The starting design is a 116-residue nanobody against a Rieske domain-containing protein from Alphaproteobacteria. It sits against a mostly loop-built surface of the target, using its framework as well as all three complementarity-determining regions (CDRs).

Target sequence: MAIPEREEILVGDAAELVEGKFKIIKQGTLNIGVTRLRDGTIRAVRNRCPHKGAAICKGIIGGTWPPSAPGDLAYDREGEILVCPWHGFEYDLKTGDELYRKVPTRLRFYEVIERERKIYLLVARGAADTQDSDASAA

Starting design: QVQLQESGGGLVQAGGSLRLSCVASGRTISFWNIVWFRQAPGKERKFVAAIWDEKRDYAESVKGRFTISRDNAKNTVHLQMNSLKPEDTAVYYCHSLQLENQDIYWGKGTQVTVSS

Every structure and binding verdict here is computed from a modeled interface, not measured. Numbering is sequential along each chain, with no antibody scheme.

The binder's L97, L99 and I104 in CDR3, with framework W106, cover a hydrophobic patch formed by target I60, W65, V83 and P85. Binder V35, F47, W52 and D57 gather around target H87, and D57 also forms a salt bridge with target K52. Each variant alters the binder and is compared with the working design, the best one so far.

The first substitution is Q102->E in CDR3, where the glutamine grazes target G20, G59 and I60. With it, the model suggests, the binder may well bind the target less avidly. The variant has no reliable pose, so we can only suppose that a negative charge is unwelcome beside these uncharged residues.

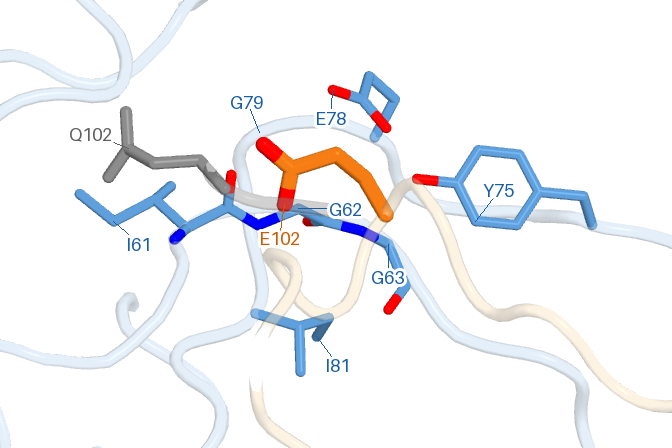
Q102->E is laid onto the earlier pose near target I61, G62 and Y75, with the old side chain gray, the new one orange and target residues blue. Throughout, dashed lines are the polar contacts of just the one model drawn; the description keeps to bonds found in a majority of the models.

N33->L replaces a CDR1 asparagine that hydrogen-bonds to the backbone of target P85. Against the target, this form is predicted to perform worse than the working design. Its placement is uncertain, but a leucine side chain cannot make that hydrogen bond, which is the likely cost.

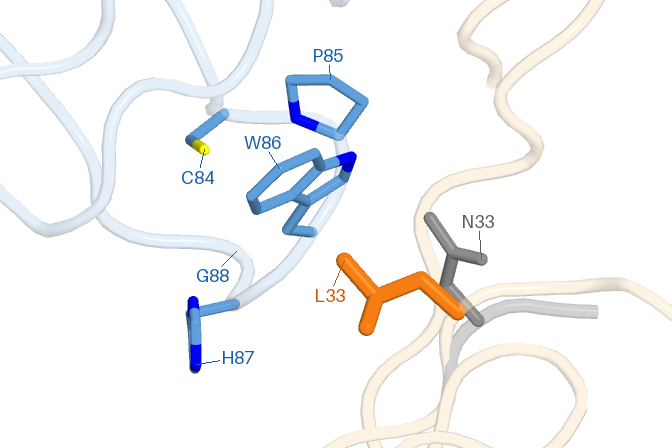
N33->L is laid onto the earlier pose beside target P85, W86 and H87.

L99->R changes a CDR3 leucine resting on target I60 and P85. For this variant, the predicted affinity declines. No dependable pose emerges; presumably a charged group is a poor partner for two nonpolar side chains.

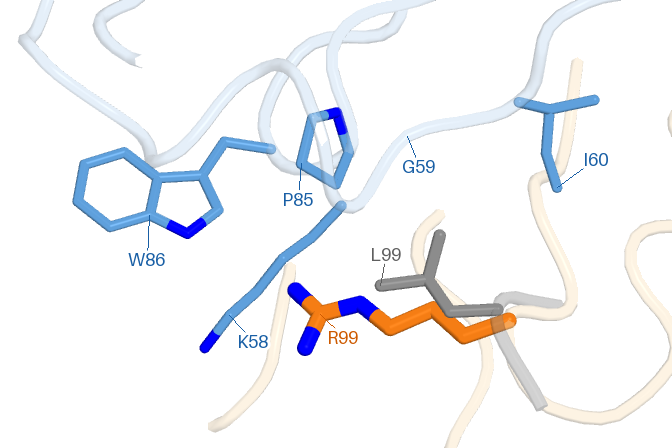
L99->R is shown with target G59, I60 and P85.

L97->V shortens the CDR3 leucine that lies against target I60, V83 and P85. On this binder, the change is expected to loosen binding. The new contacts cannot be read with confidence, but valine, although still hydrophobic, may lack the reach to touch all three partners.

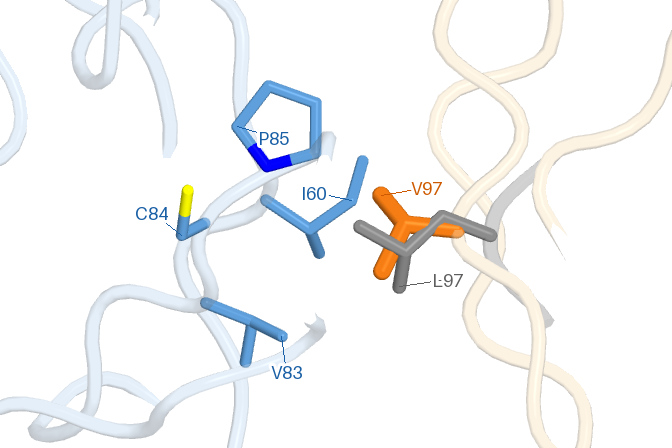
L97->V is shown with target I60, V83 and P85.

D103->K reverses the charge of a CDR3 residue that only brushes target I60. With the lysine, the binder is predicted to bind more avidly, and this becomes the working design. K103 touches I60 just as lightly, so direct contacts do not explain the gain. Longer-range electrostatics is one possibility.

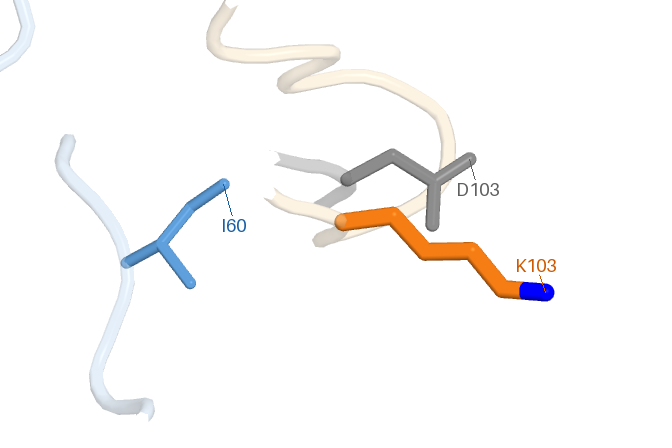
D103->K appears beside target I60.

W52->R replaces the CDR2 tryptophan lying against target W86 and H87. In the model, this form performs far worse than the working design, and it finds no trustworthy pose. The design may at this stage depend on the packing that the broad tryptophan ring supplies.

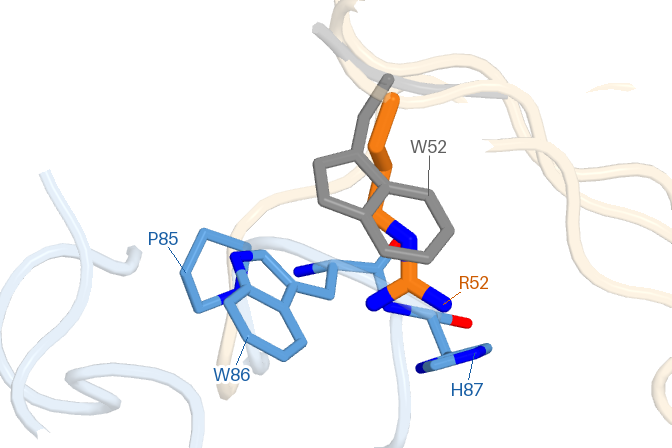
W52->R is laid onto the earlier pose near target P85, W86 and H87.

W52->E puts an acid in place of the same ring, next to target W86 and H87. The computed affinity declines. E52 hardly reaches W86, and binder K55 now leans on that residue instead, apparently without making up for the lost packing.

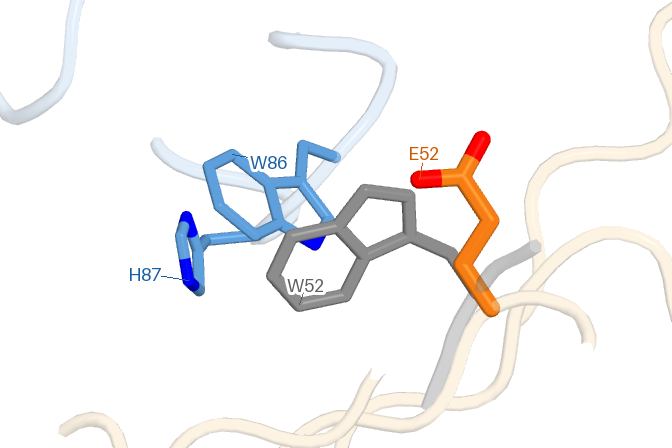
W52->E is shown with target W86 and H87.

A50->Y enlarges a CDR2 residue in faint contact with target W86 and H87. Here the prediction is much looser binding, and no pose is convincing. A plausible reading is that the space beside the two target rings admits a methyl group but not a tyrosine.

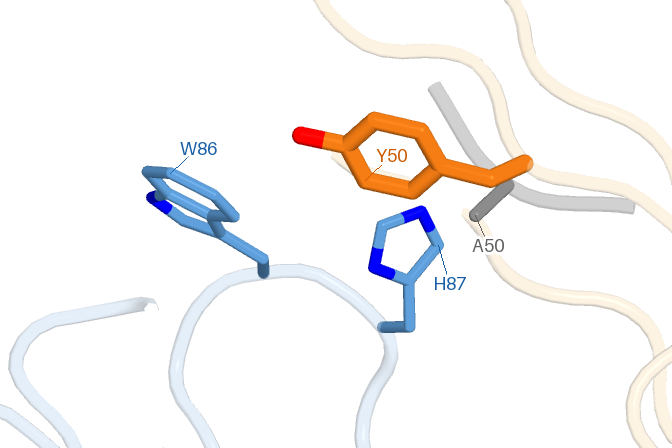
A50->Y appears next to target W86 and H87.

I104->Y alters a CDR3 residue seated on target I60 and W65. With tyrosine, the binder is expected to bind less avidly. Yet Y104 keeps both partners, adds target G62 and Y75, and hydrogen-bonds to the backbone of target G63. More contacts need not make a better interface: accommodating the rigid ring or burying its hydroxyl may cost more than it returns.

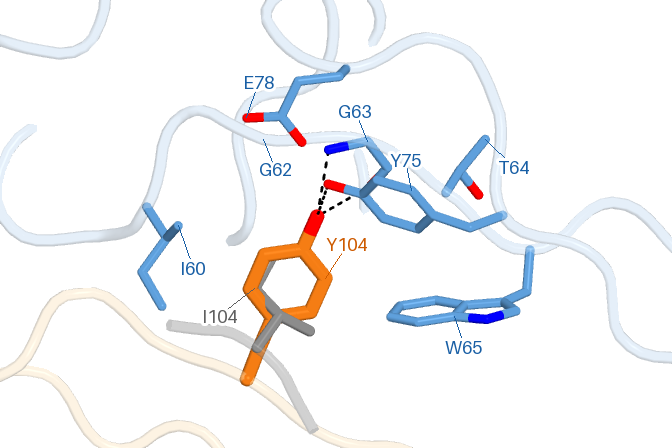
I104->Y is shown among target I60, G62, G63, W65 and Y75.

W52->M offers target W86 and H87 a flexible, nonpolar chain in place of the tryptophan they touch. This form is computed to perform far worse than the working design. It cannot be placed reliably, but the result suggests that hydrophobic character alone does not replace the ring in this background.

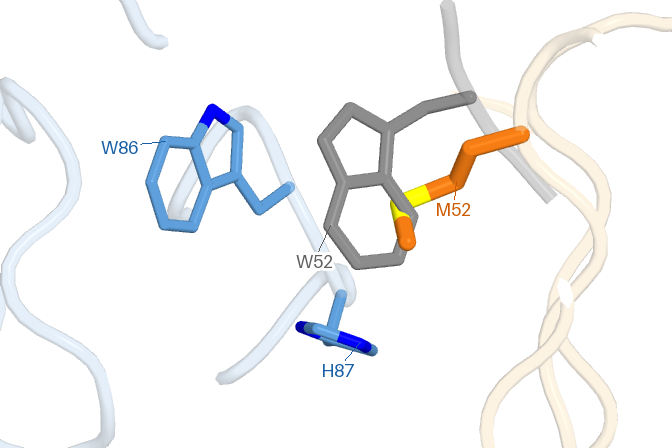
W52->M is shown beside target W86 and H87.

Q98->D introduces an acid at a CDR3 position that skims target I60. For this variant, the predicted affinity improves, and D98 joins K103 in the working design. The aspartate's contact with I60 is equally slight, leaving the gain unexplained, though an effect on the loop's own shape is conceivable.

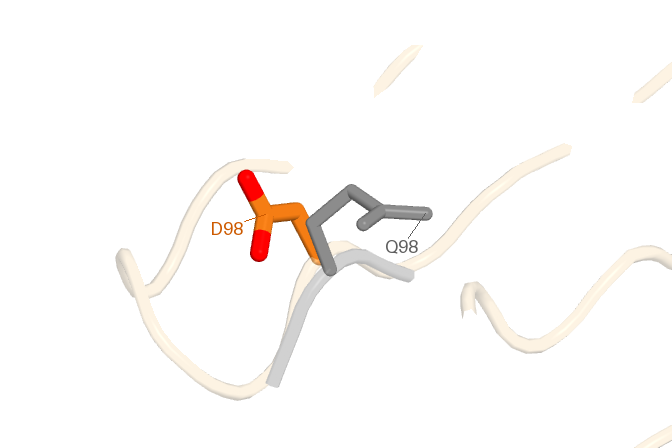
Q98->D is shown with no target residue close enough to draw.

W32->D replaces a CDR1 tryptophan that has no lasting contact with the target. The modeled result is tighter binding, so D32 is carried forward. It makes no steady contact either, but binder Q102 now hydrogen-bonds to the backbone of target G59 and rests against target I60. The benefit therefore seems indirect, perhaps arising from how CDR3 settles.

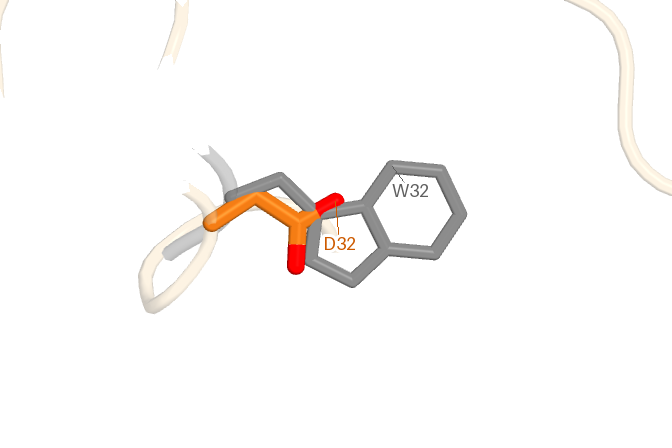
W32->D is shown with no target residue in drawing range.

W52->R is now tried on this updated design, in which the tryptophan lies against target W86. With arginine, the model suggests, the binder may well bind just as before, and W52 stays. R52 keeps the W86 contact. Elsewhere, binder R45 gains a salt bridge to target E90 but leaves target P67, and binder D57 loses its bridge to target K52. The same substitution was very costly earlier, so the intervening changes may have made the interface less reliant on this ring.

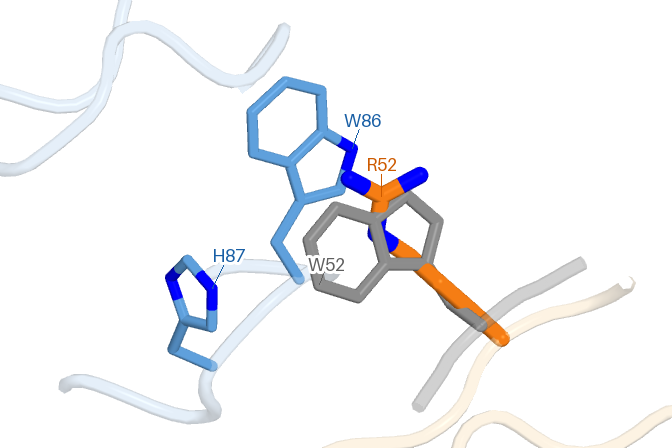
W52->R appears with target W86 and H87.

I104->L moves a branch in the side chain that currently touches target I60 and V83. Against the target, this form is predicted to perform far better than the working design, and takes its place. L104 keeps both partners and adds target G62 and W65. Binder R45 also bridges to target E90, and binder Y93 meets target L73. As leucine and isoleucine are isomers, shape is the likely cause: leucine seems to fill the patch without tyrosine's bulk or polar tip.

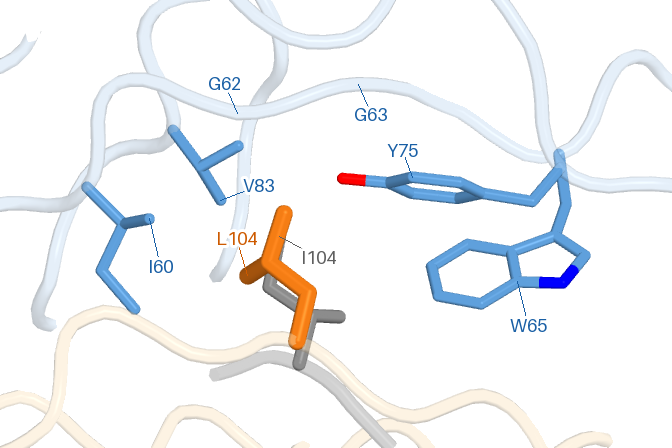
I104->L is shown among target I60, G62, W65 and V83.

L99->F puts a ring where leucine lies across target G59, I60 and P85. For this variant, the modeled affinity declines. F99 touches the same residues, but binder Q102 loses both its hydrogen bond to the G59 backbone and its contact with I60. Taken with the arginine result, this suggests that the site has little room for anything larger than leucine.

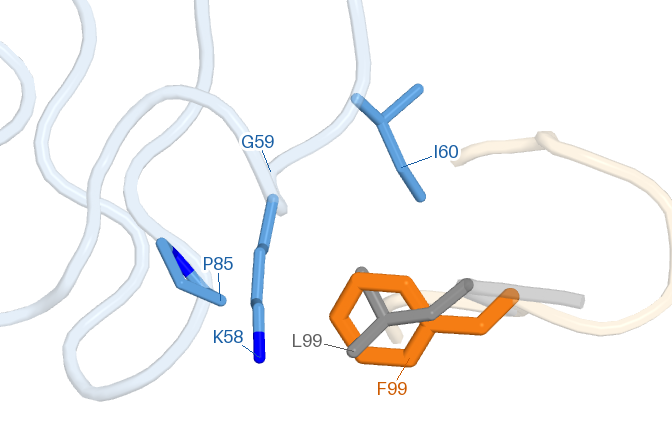
L99->F appears against target G59, I60 and P85.

Y105->V trims a CDR3 tyrosine that only grazes target W65. On this binder, the predicted effect is much looser binding. V105 has no steady target contact, binder F37 parts from target G88, and binder E44 loses its packing and salt bridge with target R101. The tyrosine may help hold the framework in position against the target, despite touching so little itself.

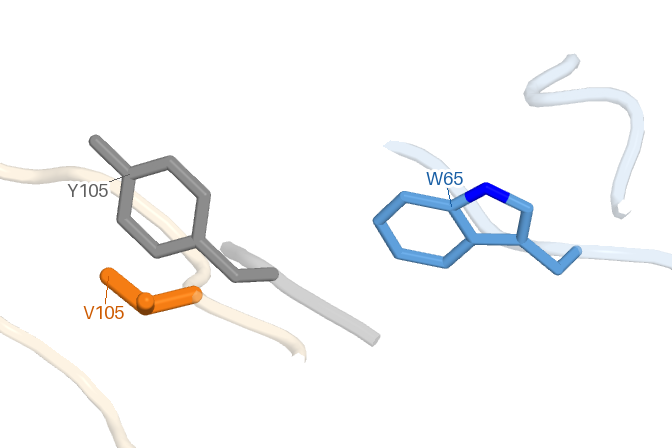
Y105->V is shown near target W65.

W52->Y exchanges one aromatic ring for another against target W86. With tyrosine, the binder is expected to bind much as before, and the working design keeps tryptophan. Y52 still lies on W86, although binder D57 loses its salt bridge to target K52. Tyrosine and arginine both offer a flat group, which may suffice once the rest of the interface is better supported.

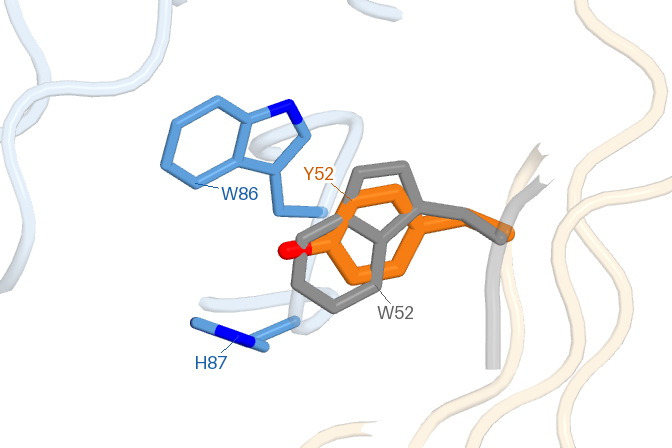
W52->Y is shown with target W86 and H87.

R56->T removes a positive charge from a CDR2 position with no persistent target contact. In the model, this form performs on a par with the working design, and it is not adopted. Threonine makes no steady contact either, which probably accounts for the indifference.

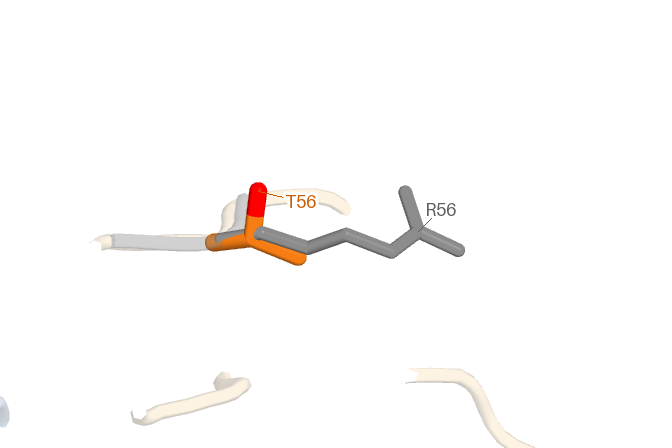
R56->T is shown with no target residue near enough to draw.

The best design of the series carries W32->D + Q98->D + D103->K + I104->L. It is predicted to bind far better than the starting design, and its interface is modeled with confidence.

Final design: QVQLQESGGGLVQAGGSLRLSCVASGRTISFDNIVWFRQAPGKERKFVAAIWDEKRDYAESVKGRFTISRDNAKNTVHLQMNSLKPEDTAVYYCHSLDLENQKLYWGKGTQVTVSS

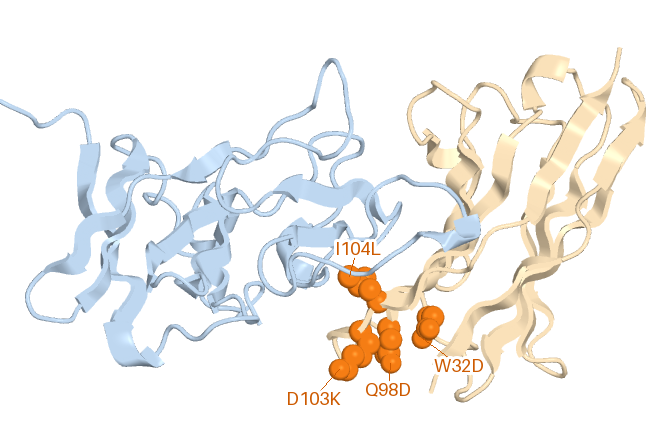
The whole final complex is shown with the target pale blue, the binder pale orange and the side chains that differ from the start as orange spheres.

The predictions favor a binder that covers target I60, W65, V83 and P85 with closely fitted aliphatic side chains. Leucine is the preferred residue among those tried at binder positions 97, 99 and 104. Valine at 97, arginine or phenylalanine at 99, and tyrosine at 104 are best avoided. Beside this patch, the neutral amides of binder N33 and Q102 hydrogen-bond to the target backbone, and they are favored over leucine and glutamate respectively.

Around target W86 and H87, the models favor a small residue at binder position 50 and a broad, flat one at 52. Tryptophan is the safest choice at 52: tyrosine and arginine match it in later backgrounds, whereas arginine, glutamate and methionine all fall short in an earlier one. The final interface also draws on binder V35, F37, F47 and W106 for packing, and on salt bridges from binder E44, R45 and D57 to target R101, E90 and K52 respectively, though no variant tests those positions.

Residues with little or no target contact matter too. The predictions favor aspartate at binder positions 32 and 98 and lysine at 103, and they strongly favor keeping tyrosine at 105 over trimming it to valine.